# An antibody Fv against a hemerythrin-like domain

The target, a hemerythrin-like domain-containing protein from Sphingomonadaceae: MNVDALRRQHQDIRVIARSLGEAVSDNSQPRGVGALRWRLARALMEHLALEDGILYPTMQRLPEERHRATALRLQAEIGSTAQTFTTYMTQWTDDRIAREWPVFCTETRALLDALARRIEQEERILYPIADTAARGTPAARAG

The starting Fv: VH: QITLKESGPTLVKPTQTLTLTCTFSGFSLDIKANVVSWIRQPPGKALEWLALIGGDGSTFNNPSLKSRLTVTKDTSKNQVVLTMTNMDPVDTATYYCARLDLRMGFDYWGQGTLVTVSS VL: DIQMTQSPSSLSTSVGDRVTITCRASQGIDSDLAWYQQKPGKAPKLLIYEASSLHSGVASRFSGSGSGTDFTFTISSLQPEDVATYFCQQLWAPPATFGQGTKLEIK

Backbone model:
């Protein structure tokens, strides 16, 4: 499993998340956020599909129990990010954002904080395990 | 095999509401990364994106149409429905539904349906 | 909205010739650009995605390049079946916008 591509996706997501965070930093000054929300949705859904569809299942097949247990714990703690993001996007229509800008700002900042925590945990804990396993088993994934 | 097909009226009078249905097969909107979009093309003019709806229920509408658009889905029937209010002769166009691949763009299109707005 | 400007608007050339079409975005879109072919009475067909990647089943004579704001679409050796209108389209931000098209004809 090549996690360098996943790390690059994390950097892209951080850039978009920072821009959106800046756009929602002032509860009293509504801003157009549609483009930033679309770019975040696109980047995040592609990233989570790779992690949830490929990376986490691959981690559950590792030979060491401690690595499988770590991946399972992380998946349980932060694996709902896709659902949380889905609910956020569905609930916040353009019309509602215009009517309830301060609430939108608060909920957007909470979402961005949760995303930042997931990214940090993956880079600090999960990706190093995947790097080590990839060096030890370059061809075994087909078996 | 992925297919999409537009259905609905081909003639609408000014001020009426247009309702178009996209029926698709070969993929499901239960899968969160799948997105269906509506695009139109006035005769001899450029394509114009109208709206999209994701498998997660999220929607983005073209803001230039001032909330005239509503997009809904029925995942069990593999259908997406476009509603467009207050039709005008300038809205005469071929209307397409297409699958949006988030990386590649619109990789599968319906054949299109011409909608004429005339009194 | 991000405006996509194509050049030229029409082009007439001979079978076997090299064809070049350009597309300019009104702001940076990295490589989030697709090229489509549309024949009369038909829906568009995706040819190139991410500025330069060839979609499955598309002939190798088609290619794309560029990033940022300036993009190029090339047909290395024009074939009779390539007569169509060609569109660029950005996927950087909603609304997803299309170029006005380039009508390609054979002399």
């Amino acid at each position: 499993m090549n996690v360098d591509a996943l790390r690059r996706q994390h950097q892209d997501i951080r850039v978009i998340a920072r821009s959106l965070g800046e756009a929602v930093s002032d509860n009293s000054q509504p801003r157009g956020v549609g483009a930033l929300r679309w770019r975040l949705a696109r980047a995040l859904m592609e990233h989570l599909a790779l992690e949830d569809g490929i990376l986490y299942p691959t981690m559950q097949r590792l030979p060491e129990e401690r690595h499988r247990a770590t991946a399972l714990r992380l998946q349980a703690e932060i694996g709902s990010t896709a659902q949380t993001f889905t609910t956020y996007m569905t609930q916040w229509t353009d019309d509602r954002i215009a009517r309830e800008w301060p609430v939108f700002c608060t909920e957007t900042r909470a979402l961005l904080d949760a995303l930042a925590r997931r990214i940090e945990q993956e880079e600090r804990i999960l990706y190093p395990i995947a790097d080590t396993a990839a060096r030890g088993t370059p061809a075994a994934r087909a078996g | 095999q992925i297919t999409l097909k537009e259905s609905g009226p081909t003639l609408v009078k000014p001020t009426q509401t247009l309702t178009l249905t996209c029926t698709f097969s070969g993929f499901s909107l239960d899968i969160k990364a799948n997105v269906v979009s509506w695009i139109r093309q006035p005769p001899g003019k450029a394509l114009e994106w109208l709206a999209l709806i994701g498998g997660d229920g999220s929607t983005f509408n073209n803001p230039s149409l001032k909330s005239r658009l509503t997009v809904t889905k029925d995942t069990s029937k593999n259908q997406v429905v476009l509603t467009m209010t207050n039709m005008d002769p300038v809205d005469t166009a071929t209307y397409y539904c297409a699958r949006l691949d988030l990386r590649m763009g619109f990789d599968y299109w319906g054949q299109g349906t011409l909608v004429t707005v005339s009194s | 909205d991000i405006q996509m400007t194509q050049s030229p608007s029409s082009l007439s050339t001979s079978v076997g010739d090299r064809v070049t079409i350009t597309c300019r975005a009104s702001q940076g879109i990295d490589s989030d650009l697709a090229w489509y072919q549309q024949k009369p009475g038909k829906a568009p067909k995706l040819l190139i995605y991410e500025a330069s990647s060839l979609h499955s089943g598309v002939a190798s004579r088609f290619s794309g390049s560029g990033s940022g704001t300036d993009f190029t679409f090339t047909i290395s050796s024009l074939q009779p079946e390539d007569v169509a209108t060609y569109f660029c389209q950005q996927l950087w931000a909603p609304p997803a916008t299309f170029g006005q098209g380039t009508k390609l004809e054979i002399k």

The site was helical. Target Trp38 lay against HC Leu52, Phe60, Leu100 and Leu102, and against LC Pro94. Target Arg42 formed a salt bridge with LC Asp32 and hydrogen bonds with the backbones of HC Leu102 and LC Leu91.

HC and LC mark the binder's heavy and light chains, numbered sequentially rather than by an antibody scheme. Every structure, gain and loss described here was a computational estimate, not a measurement. Each variant was built on, and compared with, the best design so far, called the working design.

## The CDR3 loops and CDR-H2 around Trp38

The variant with LC Trp92→Gln and LC Pro94→Tyr was predicted to be a worse binder than the start. Trp92 had rested against target Arg39, and Pro94 against target Ala35 and Trp38. The variant could not be placed reliably, so its contacts were unknown. Losing either a broad aromatic face or proline's restraint on the loop may have hurt. The start remained the working design.

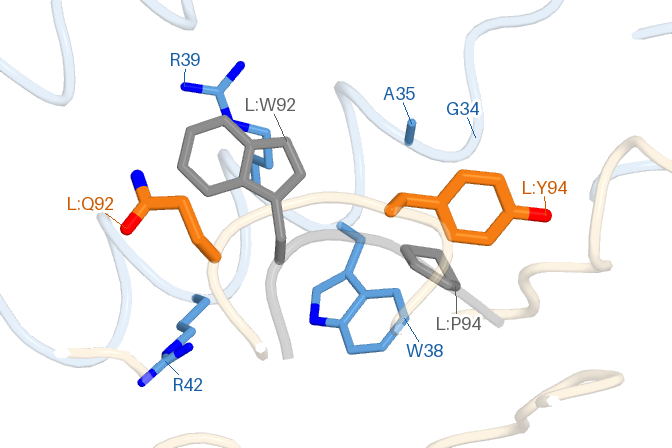
LC Trp92→Gln and Pro94→Tyr, with old side chains in gray, new ones in orange, and target residues including Ala35, Trp38 and Arg39 in blue. The close-ups each come from a single predicted structure, whose polar contacts are dashed; the text goes by what most predictions agree on, which may be fewer bonds.

With HC Asp56→Pro, the binder was expected to grip the target far better. In CDR-H2, aspartate had only grazed target Met45, Thr86 and Thr90, whereas proline settled against target Trp38 and Ala41. HC Trp49 also reached Trp38 and HC Arg103 gained a salt bridge to target Glu46, although LC Pro94 left target Ala35. Removing a charge beside a largely nonpolar surface probably helped, as might stiffening the loop. The edit was carried forward.

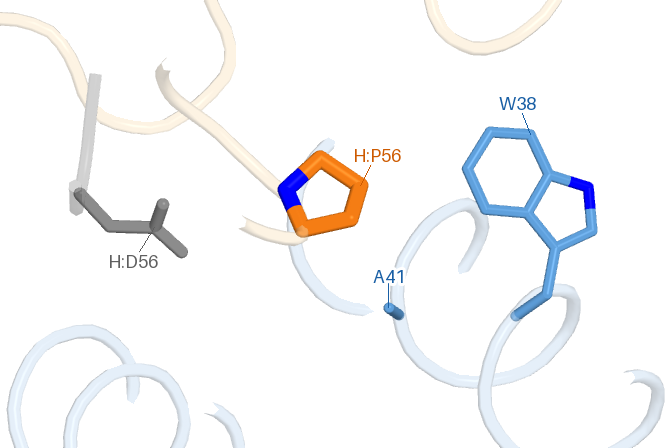
HC Asp56→Pro beside target Trp38 and Ala41, with the previous binder laid onto the new pose.

Together, HC Arg103→Asp and LC Pro94→Asn greatly destabilized the modelled complex. Arg103 had paired with target Glu46, and Pro94 had touched target Trp38. No dependable pose emerged. An acid facing Glu46 could have been repelled, and asparagine may have suited the indole poorly, but the two effects could not be separated. Neither edit was kept.

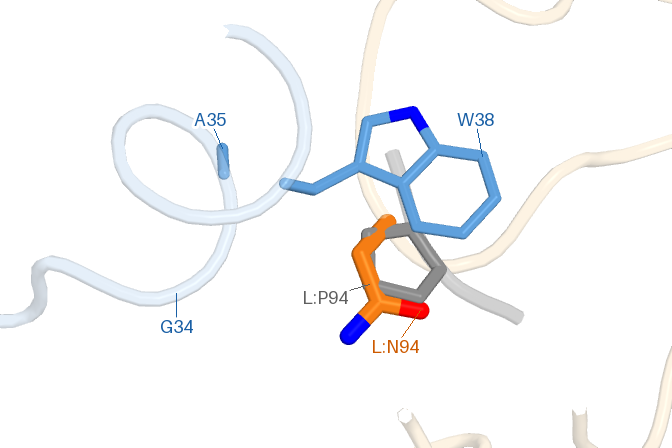
LC Pro94→Asn near target Gly34, Ala35 and Trp38.

The variant with HC Gly54→Phe and LC Ala96→Phe was computed to bind better than the working design. Neither small residue had made a steady contact. Phe54 now covered target Trp38, Ala41 and Met45, while Phe96 met Trp38 from CDR-L3. The pose shifted: HC Lys32 gained target Leu48, Ala82 and a salt bridge to Asp52, while HC Trp49 and Pro56 lost Trp38, and Pro56 also lost Ala41. The rings plausibly filled empty nonpolar space, though neither was tested alone. Both joined the working design.

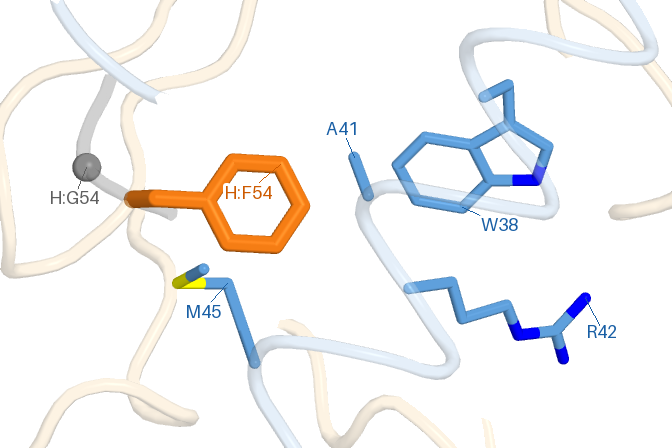
HC Gly54→Phe with target Trp38, Ala41, Arg42 and Met45.

## CDR-H1 and the CDR3 loops, along target Ala35 to Ala49

With HC Ala33→Val and HC Leu102→Val, the predicted grip was far weaker. Ala33 had brushed target Met45, Glu46 and Ala49, and valine brushed only Ala49. Val102 kept the backbone hydrogen bond and packing with target Arg42 but lacked leucine's contact with Glu46. HC Phe54 also came away from target Trp38 and Ala41. Branching close to the backbone may have disturbed either loop. Both edits were dropped.

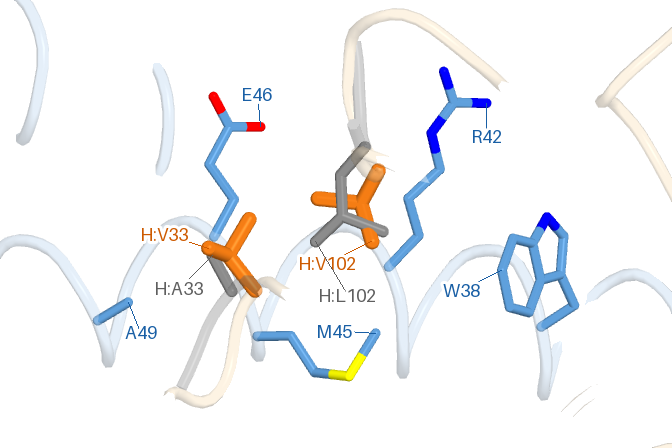
HC Ala33→Val and Leu102→Val with target Trp38, Arg42, Met45, Glu46 and Ala49.

LC Ala93→Phe strongly destabilized the computed complex. Alanine had sat against target Ala35. Phenylalanine kept that contact and added target Trp38, but HC Leu100 lost its own contact with Trp38. The added bulk perhaps displaced better packing, and alanine stayed.

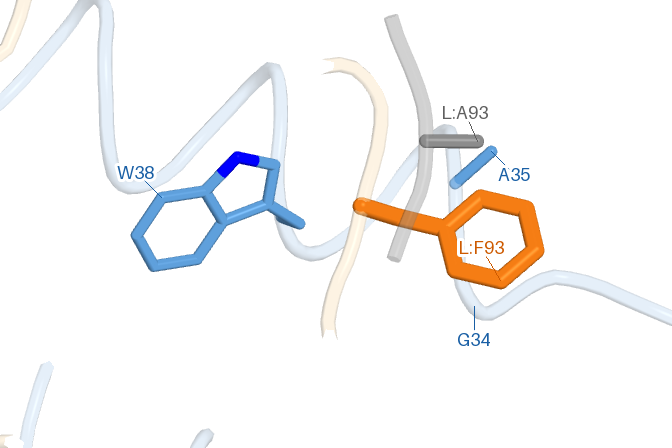
LC Ala93→Phe beside target Gly34, Ala35 and Trp38.

The HC Ile31→Pro variant was predicted to bind far worse than the working design. Isoleucine had only skimmed target Ala49, and proline made no steady contact, which alone hardly explained the drop. However, HC Lys32 lost target Leu48, HC Phe60 lost target Ala41, and HC Ser58 lost its hydrogen bond to target Thr86. Proline may have reshaped CDR-H1 and unsettled the wider interface. It was not retained.

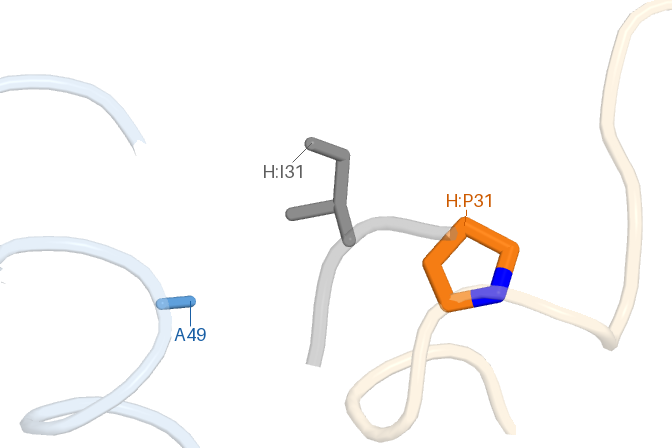
HC Ile31→Pro near target Ala49.

## CDR-H2 and the other loops, around target Met45 and Thr86

With HC Ser58→Arg, the binder was expected to hold the target far less well. Serine's hydrogen bond to target Thr86 gave way to packing on target Met89, and the new positive charge lay close to target Arg37. Repulsion was a likely cost, and HC Leu100 also lost target Trp38. The edit was set aside.

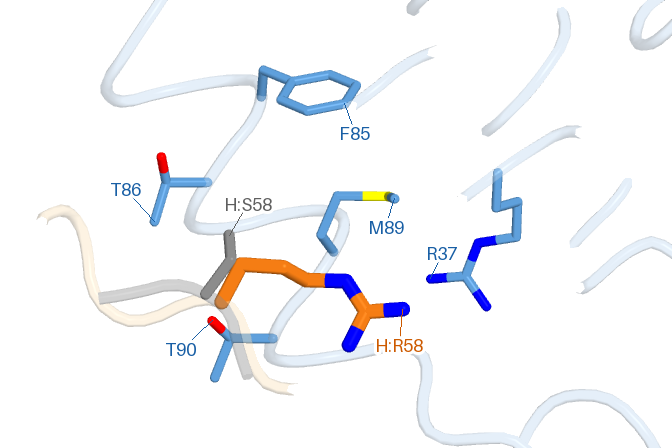
HC Ser58→Arg with target Arg37, Thr86 and Met89.

Combining HC Ser58→Tyr with LC Phe96→Tyr left the modelled complex much less stable. Tyr58 traded serine's hydrogen bond for packing against target Ala41, Met45, Phe85, Thr86 and Met89, while Tyr96 stayed on target Trp38. These contacts did not explain the loss. Either new hydroxyl might have been buried without a hydrogen-bond partner. The working design was unchanged.

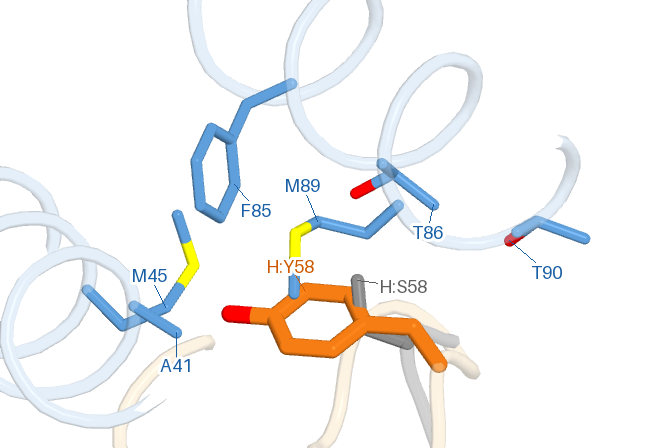
HC Ser58→Tyr with target Ala41, Met45, Phe85, Thr86 and Met89.

The variant with HC Pro56→Ala and LC Ala93→Ser was computed to be a worse binder. Pro56 had by now been resting on target Met45, and alanine met target Thr86 instead. Ser93 only grazed target Ala35 and Trp38, where alanine had packed against Ala35. HC Lys32 also lost target Leu48, Ala82 and the Asp52 salt bridge. A looser CDR-H2 or a more polar CDR-L3 could have contributed. Neither edit was carried forward.

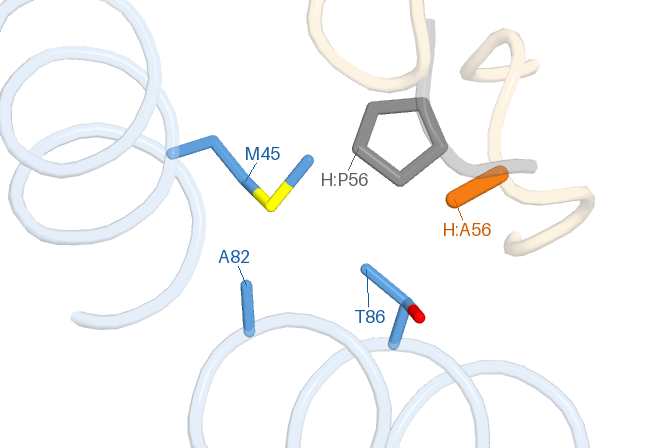
HC Pro56→Ala near target Met45, Ala82 and Thr86.

With HC Ala33→Met, the predicted hold on the target weakened sharply. Methionine pressed against target Glu46 and Ala49, which alanine had scarcely reached, but neighbouring HC Lys32 lost target Leu48 and Ala82, and HC Ser58 lost its hydrogen bond. Consistent with the earlier valine variant, this suggested little room at position 33. Alanine was retained.

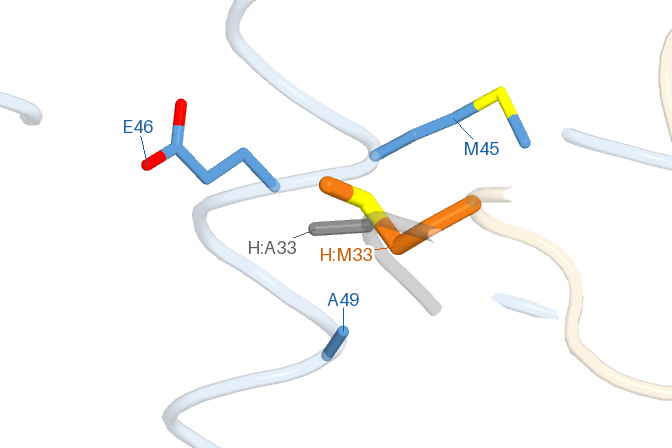
HC Ala33→Met beside target Met45, Glu46 and Ala49.

HC Phe60→Met greatly destabilized the computed complex. The ring had spanned target Arg37, Trp38, Ala41 and Met89, whereas methionine held only Trp38. A flexible chain apparently could not replace that broad, flat surface, despite also being hydrophobic. The edit was dropped.

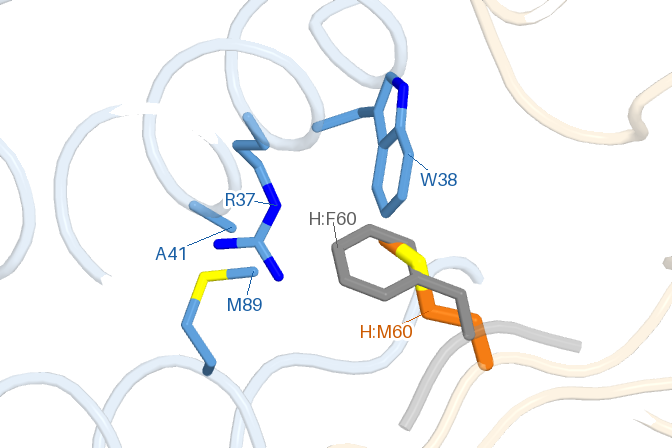
HC Phe60→Met with target Arg37, Trp38, Ala41 and Met89.

The variant with HC Pro56→Val and HC Leu102→Tyr was predicted to be a far worse binder. Val56, like alanine before it, touched target Thr86 in place of Met45. Tyr102 preserved the interactions with target Arg42 but exchanged target Glu46 for Ala43. HC Lys32 again lost its salt bridge, hinting that proline helped maintain the pose, although each replacement of it came with a second edit. Neither edit was kept.

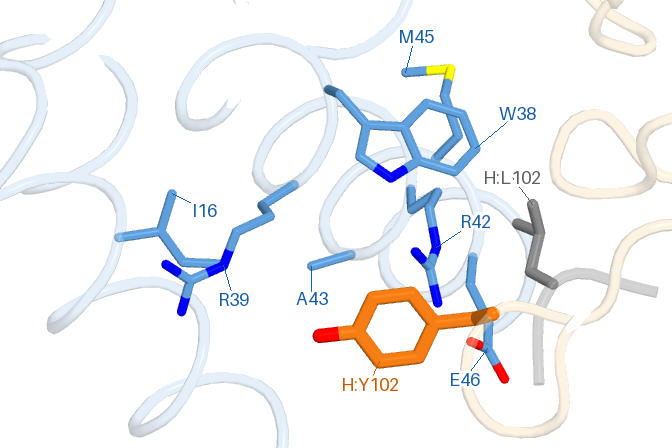
HC Leu102→Tyr among target residues including Arg42, Ala43 and Glu46.

With HC Ser58→Phe and LC Phe96→Leu, the binder was expected to grip the target better. Phe58 gave up serine's hydrogen bond and lay against target Ala41, Met45, Phe85, Thr86 and Met89. Leu96 maintained contact with target Trp38, and HC Pro56 added Thr86. Tyr58 had touched the same residues, so the contrast with the double-tyrosine variant might have reflected the absence of either hydroxyl, or a better fit for leucine. Both edits were carried forward.

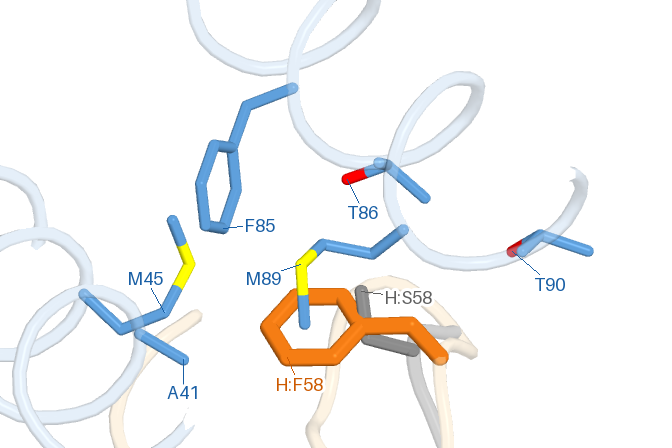
HC Ser58→Phe with target Ala41, Met45, Phe85, Thr86 and Met89.

## The whole interface

The best design carried HC Gly54→Phe, Asp56→Pro and Ser58→Phe, together with LC Ala96→Leu. It was predicted to bind far better than the start, and its interface was modelled with confidence.

Its sequence: VH: QITLKESGPTLVKPTQTLTLTCTFSGFSLDIKANVVSWIRQPPGKALEWLALIFGPGFTFNNPSLKSRLTVTKDTSKNQVVLTMTNMDPVDTATYYCARLDLRMGFDYWGQGTLVTVSS VL: DIQMTQSPSSLSTSVGDRVTITCRASQGIDSDLAWYQQKPGKAPKLLIYEASSLHSGVASRFSGSGSGTDFTFTISSLQPEDVATYFCQQLWAPPLTFGQGTKLEIK

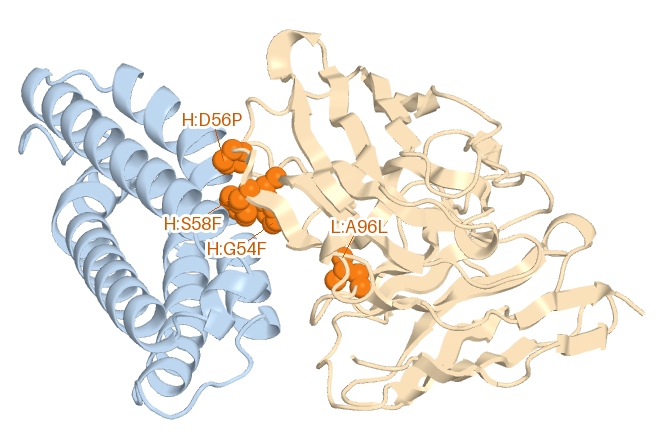
The final complex, with the target in pale blue, the binder in pale orange, and side chains that differ from the start as orange spheres.

The predictions favored a nonpolar CDR-H2, with phenylalanines at HC 54, 58 and 60 and proline at 56, covering target Trp38, Ala41, Met45, Phe85, Thr86 and Met89. Single edits supported Pro56 and Phe60, while Phe54 and Phe58 had each arrived with another edit. HC Leu52 and Leu100 and LC Pro94 and Leu96 completed the nonpolar surround of Trp38.

The favored design also matched the target's charges, pairing LC Asp32 with target Arg42, HC Lys32 with target Asp52, and framework HC Lys66 with target Asp95. None of those three binder positions was varied.

The predictions preferred small alanines at HC 33 and LC 93, where bulk added contacts yet lowered expected binding. They disfavored proline at HC 31, aspartate at HC 56, arginine at HC 58 and methionine at HC 60. On the weaker evidence of paired edits, they also favored keeping HC Leu102, HC Arg103, LC Trp92 and LC Pro94, and avoiding the combination of tyrosines at HC 58 and LC 96.